# Pairing strands with a LacX-related protein

The starting design is a 63-residue minibinder that lays two of its strands alongside strands of its target, a LacX-related protein from Gemmiger formicilis.

Target sequence: MEKTVRHTLAVYNPSEPELRFGIGYHPAFAIPFDDAHTPADYEFRFDKLESPLCVSCLPNGLLNGTDYHYLARNTRTVPLTDDLFDNDSHCMLNLRSKTLAIVEKDTGRAVRCNIEGYPYVLIWSKPEKPYRFVCIEPWHSLPGEENGPLTWEDRPCAAALHPGETWSTTLCTTFER

Starting design: MKIYRKKLKASDAKKDEKNNGLDAKLKVTYEVDDIALFSTILYVNPKKHKDVELISIVEVEDE

Backbone model:
């Protein structure tokens, strides 16, 4: 049995001036999927080989602006290890994959997000052990950089809307059993 | 189906202003077998945009 969730957002600019904005999703998925499993039974899974390039975040939520690192190289998987989120989230840039899932390795049960069209995809959980959930966060834009531009006109944004225009996006999530 | 709609104003943003101006977080809470919460965050410049609307719609289908 399979569940599908569609979460649609619409942003409406009613007046001047042209709107530039940021937006993203922050869903949280409970793990383990039952009492017979532990977090070690799970991995994040891409549908293509990836070398995810990540940008570092500061404790205040701003991007570092200068520090990038690879989360992994030439892989379809990232294990849910005890230390994965010790330094908070991993903000992955320009993934090639169309989906990203949290997968229970022994059964194949999964929660899968369609991430195509999102330039930024974060994975996160609290650094507290054991993990009780994970997030897969597709974003059309990120918060600002430390010491960077303060206005959306000078930052990458989700869209630019003239007065009277509406922009929409939909996140599709499938709970595979 | 749940429909959530929030209209953001510059005056409201001054209380929640951080980092990139107005932060608006719509948290849609519904139980999908107690396994997920869905939420979103919208960022706008509150000095330039007083009447921006965000509409959030969540649809759940079982197979």
């Amino acid at each position: 049995m399979e569940k599908t969730v569609r979460h649609t957002l619409a942003v409406y600019n009613p007046s001047e001036p042209e709107l530039r904005f940021g937006i993203g999703y922050h869903p949280a998925f409970a793990i383990p999927f039952d009492d017979a499993h532990t977090p070690a039974d799970y991995e994040f899974r891409f549908d293509k080989l990836e070398s995810p390039l990540c940008v570092s975040c500061l404790p205040n939520g701003l991007l570092n602006g200068t520090d990038y690192h690879y989360l992994a190289r030439n892989t379809r998987t990232v294990p849910l290890t005890d230390d994965l989120f010790d330094n908070d989230s991993h903000c992955m840039l320009n993934l090639r994959s169309k989906t990203l899932a949290i997968v229970e390795k022994d059964t194949g049960r999964a929660v899968r997000c369609n991430i195509e069209g999102y330039p930024y995809v974060l994975i996160w959980s609290k650094p507290e052990k054991p993990y009780r959930f994970v997030c897969i966060e597709p974003w059309h834009s990120l918060p600002g950089e430390e010491n960077g531009p303060l206005t959306w006109e000078d930052r990458p944004c989700a869209a630019a809307l003239h007065p009277g225009e509406t922009w929409s996006t939909t996140l599709c999530t499938t709970f595979e059993r | 189906m749940k429909i959530y709609r929030k209209k953001l104003k510059a005056s409201d943003a001054k209380k929640d202003e951080k980092n990139n101006g107005l932060d608006a977080k719509l948290k849609v809470t519904y139980e999908v077998d107690d396994i997920a919460l869905f939420s979103t965050i919208l960022y706008v410049n509150p000095k330039k945009h007083k009447d921006v609307e965000l509409i959030s719609i969540v649809e759940v289908e079982d197979e």

The binder's third strand, from Ile35 to Tyr43, makes backbone hydrogen bonds along the target from Ala30 to Gly22. Its fourth, from Glu53 to Glu63, pairs with the target from Tyr12 to Glu2, and a loop joins the two. Every structure and effect we discuss comes from computer prediction, with nothing measured.

## The connecting loop and its flanking strands

We begin with H49F, and computed binding goes up. The binder's His49 packs against the target's Pro17 and Leu19 and hydrogen-bonds to the Glu18 backbone, whereas phenylalanine finds no lasting partner. The contacts leave the gain unexplained, but this candidate becomes the running best.

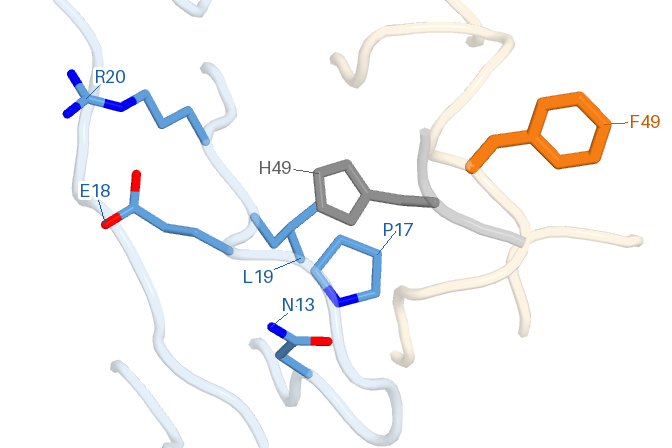
H49F near the target's Pro17, Glu18 and Leu19, with the old side chain gray, the new one orange and target residues blue. In every panel, a dashed line is a polar contact in that particular model; a bond that most other predictions lack is treated as absent in the text.

Next come D34I, F38Y and S39F, with a large predicted loss. The binder's Phe38 nestles among the target's Val5, Pro27, Phe29, Thr173 and Phe175; tyrosine keeps only Pro27 and Phe29, perhaps because its hydroxyl suits this largely nonpolar pocket poorly. The new Phe39 still meets the target's His26, and Ile34 adds hydrophobic packing. We cannot single out one mutation, and all three are dropped.

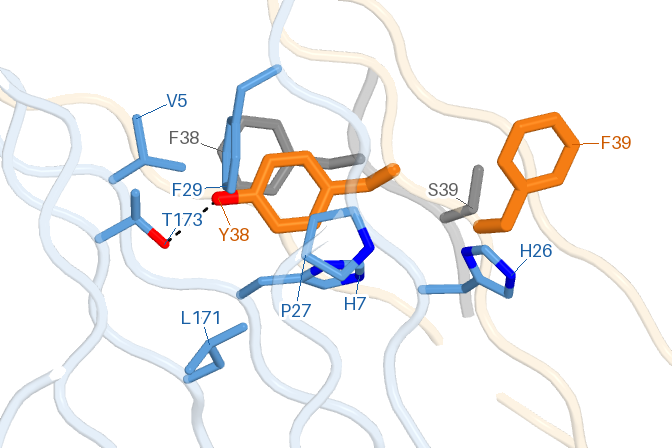
F38Y and S39F beside the target's Val5, His26, Pro27 and Phe29.

With E17Q, E53L and D62Q, computed binding holds about level, so the running best stands. Position 17 scarcely reaches the target either way. Leu53 preserves both backbone pairing and packing with the target's Tyr12, while Gln62 replaces a salt bridge to the target's Lys3 with a hydrogen bond.

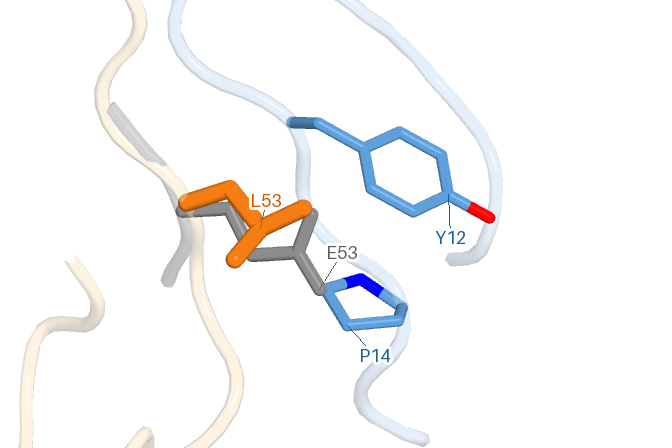
E53L next to the target's Tyr12 and Pro14.

F38N, L42F and K48R bring a predicted loss and are set aside. Asn38 hydrogen-bonds to the target's His7 but abandons the pocket, a plausible cost of replacing a large ring with a small polar group. Phe42 adds the target's Val11 to its contacts with Phe21 and Ile23. Arg48 makes new hydrogen bonds to the target's Asn13 and Pro17, but lacks lysine's salt bridge to Glu153.

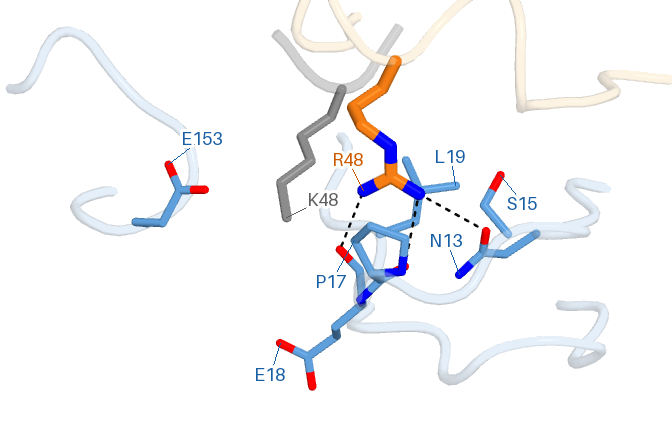
K48R among the target's Asn13, Pro17, Glu18, Leu19 and Glu153.

Now take S39L alone: computed binding goes down sharply. The binder's Ser39 pairs through its backbone with the target's His26 and packs against it. With leucine, the prediction settles on no reliable placement, so we cannot read new contacts. I infer that bulk is unwelcome here, which would also fit the candidate carrying S39F. We keep serine.

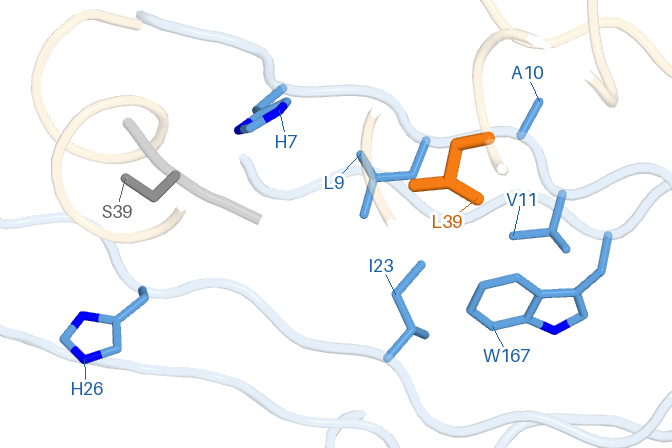
S39L, laid onto the earlier design's pose, near the target's His7, Leu9 and His26.

Combining K48F, V52A and D62R gives a large predicted loss, and none is kept. Phe48 lies against the target's Glu153 but cannot form a salt bridge. Ala52 only grazes the target's Leu19, where valine packed. Arg62 puts a positive charge beside the target's positive Lys3, turning an attraction into a likely repulsion. Any of these could contribute.

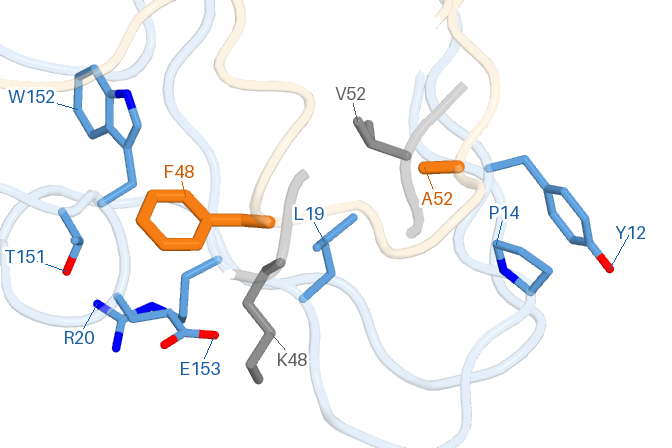
K48F and V52A near the target's Pro14, Leu19 and Glu153.

V58I leaves computed binding essentially unchanged. In the fourth strand, valine rests on the target's His7, while the slightly longer isoleucine rests on Val5. One packing contact seems to stand in for another, and the running best retains valine.

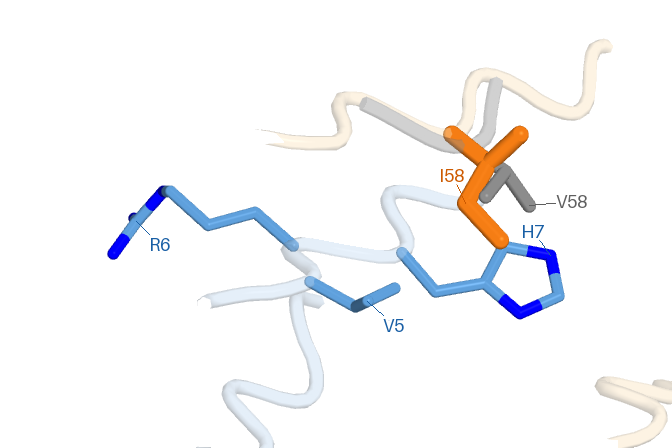
V58I beside the target's Val5, Arg6 and His7.

## Along the third strand

For I41E with Y43V, we see a predicted gain. Glu41 keeps isoleucine's backbone bond to the target's Gly24 and its packing on Trp139. Val43 retains the target's Gly22 and Trp152 but lets go of Trp139, and the binder's Asn45 now packs on Trp152. Valine favors strands, which may help, though neither mutation is tested alone. Both enter the running best.

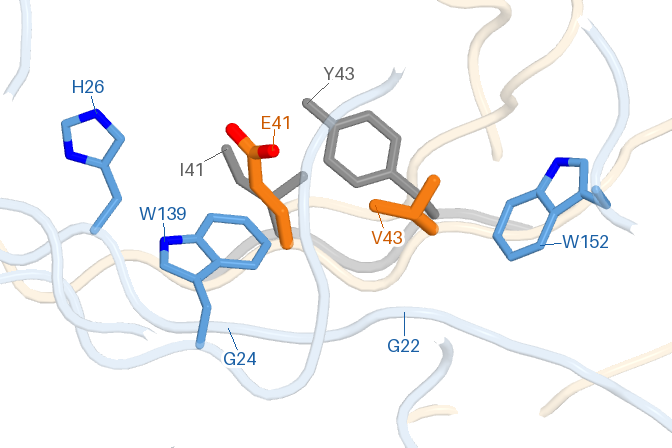
I41E and Y43V with the target's Gly22, Gly24, Trp139 and Trp152.

Computed binding goes up with T40G, I55T and V58L, and we carry all three forward. The binder's Thr40 packs on the target's His7 and Leu9 and hydrogen-bonds to the Gly24 backbone; glycine merely skims them. Thr55 maintains the backbone bond to the target's Ala10, and Leu58 spans both Val5 and His7. Broader packing at 58 or relief of crowding at 40 might account for the gain, but we cannot separate them.

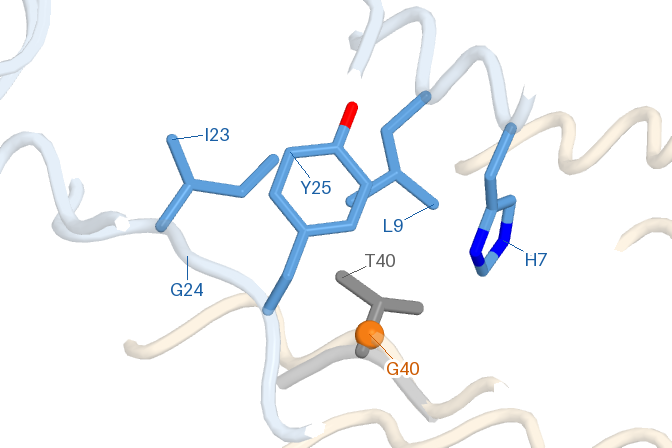
T40G near the target's His7, Leu9, Gly24 and Tyr25.

The candidate with K18N, G40Y and V44A shows a large predicted loss and is discarded. Asn18 remains at the fringe, and Ala44 picks up the target's Phe21. Tyr40 restores packing on the target's His7 and Leu9, while the binder's Val43 loses packing on Gly22. A large ring may crowd the strand pairing, although that is an inference from a combined change.

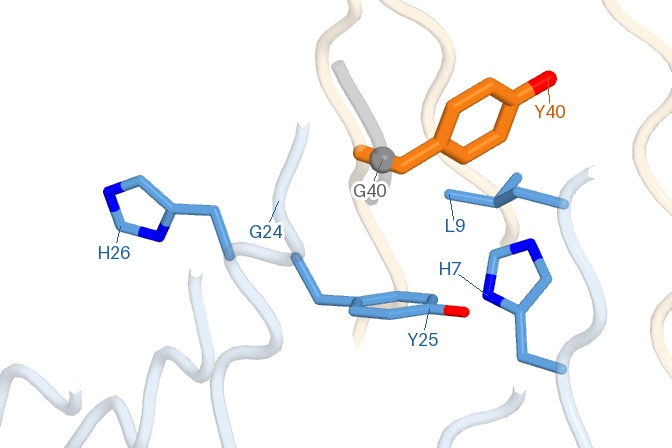
G40Y beside the target's His7, Leu9, Tyr25 and His26.

I35K and S39T together make little difference to computed binding, so neither is adopted. Lys35 keeps the backbone bond to the target's Ala30 but gives up isoleucine's packing on Lys3 and Phe175. Thr39 meets the target's His26 just as serine does.

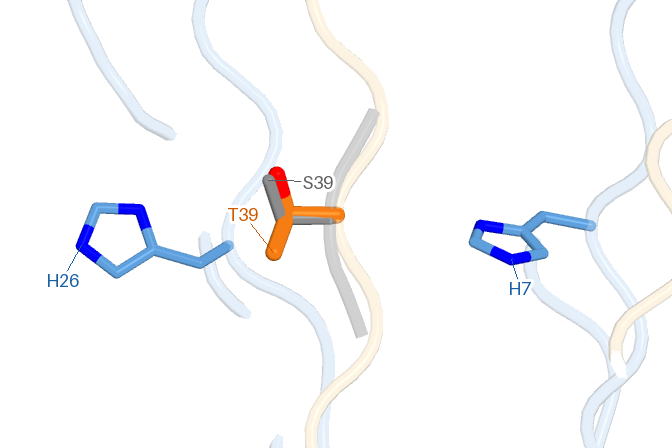
S39T next to the target's His7 and His26.

With L37F, F38E and N45M, computed binding goes down steeply. The binder shifts: Phe37 takes over contact with the target's Phe29 and Phe175, and Glu38 inherits position 37's backbone bond to Ala28. The strand appears to slip, perhaps to keep a charge out of the nonpolar pocket. Met45 also loosens contact with the target's Trp152. The running best stays.

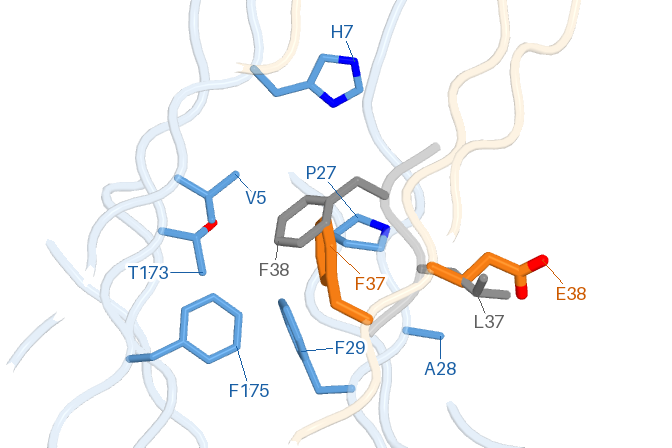
L37F and F38E around the target's Pro27, Ala28, Phe29 and Phe175.

## Contacts around the strand ends

A predicted loss follows D23N, A36Q and E63I, which are left behind. Neutral Asn23 forfeits aspartate's salt bridge to the target's Arg155. Gln36 stays on the target's Phe175, loses Phe29 and hydrogen-bonds to the Ala30 backbone, while the binder's Ile35 loses its own bond there. Ile63 preserves pairing with the target's Glu2. The missing charge and disturbed pairing are both plausible causes.

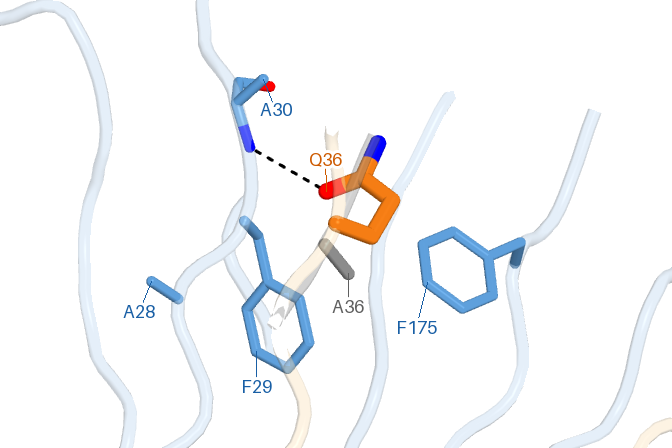
A36Q among the target's Ala28, Phe29, Ala30 and Phe175.

Y30F with V43I yields neither a predicted gain nor a loss. The binder's Phe30 packs on the target's His7 as tyrosine does, suggesting that the hydroxyl is dispensable. Ile43 keeps valine's contacts and also reaches the target's Trp139, without evident benefit. We keep the running best.

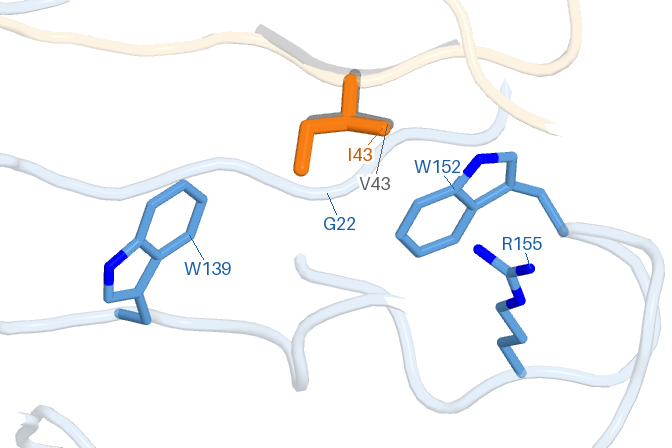
V43I near the target's Gly22, Trp139 and Trp152.

On its own, I35K leaves computed binding about where it was and is not retained. Packing on the target's Lys3 and Phe175 again disappears while the bond to Ala30 survives, suggesting that this position contributes mainly through its backbone.

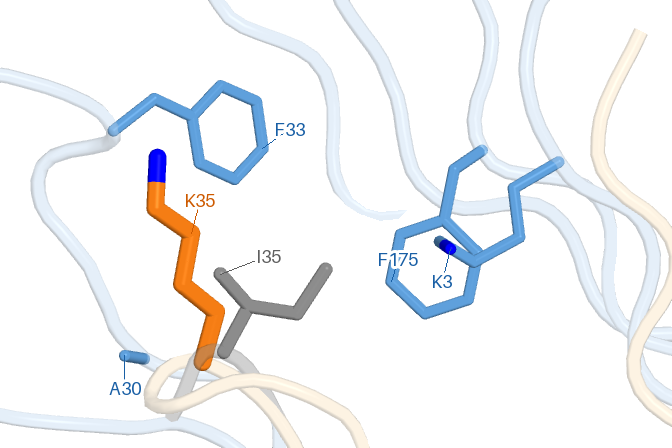
I35K beside the target's Lys3, Ala30 and Phe175.

For S39T alone, the prediction is no appreciable change, and serine stays. Threonine preserves pairing and packing with the target's His26. Its extra methyl group apparently fits where the larger leucine does not.

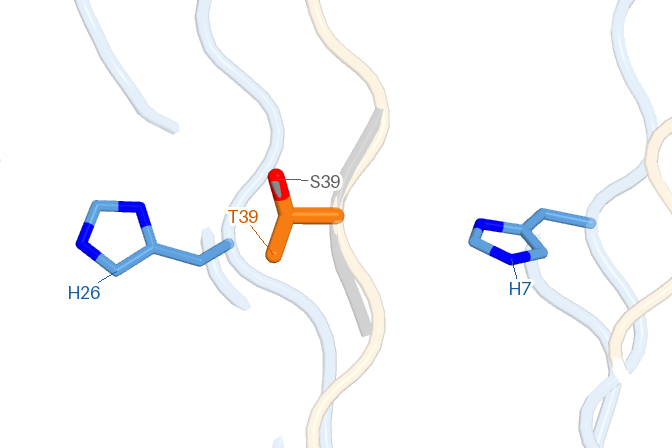
S39T with the target's His7 and His26.

## What this target wants

The best design overall carries H49F, T40G, I41E, Y43V, I55T and V58L, a large predicted gain over the start, with a confidently modelled interface.

Final design: MKIYRKKLKASDAKKDEKNNGLDAKLKVTYEVDDIALFSGELVVNPKKFKDVELTSILEVEDE

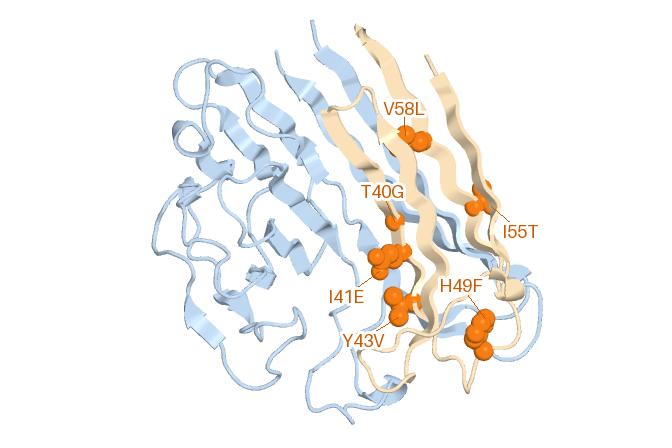
The whole final complex, with the target pale blue, the binder pale orange and side chains that differ from the start as orange spheres.

The predictions favor two strands held in register, pairing with the target from Gly22 to Ala30 and from Glu2 to Tyr12. They favor phenylalanine at binder position 38, in the pocket around the target's Pro27, Phe29 and Phe175. Nonpolar residues at 36, 42, 52, 54 and 58 supply further packing, and valine or isoleucine at 43 sits against the target's Trp152.

Small residues appear to suit the middle of the third strand: serine or threonine at 39, and glycine at 40, though glycine is never tested alone. The best design also keeps salt bridges from its Asp23 to the target's Arg155, from Lys48 to Glu153, and from Asp33 and Asp62 to Lys3, although glutamine seems tolerated at 62.

The clearest thing to avoid is bulk at binder position 39. With less certainty, since the mutations come in groups, the predictions also disfavor polar replacements at 38, a large ring at 40 and a positive charge at 62.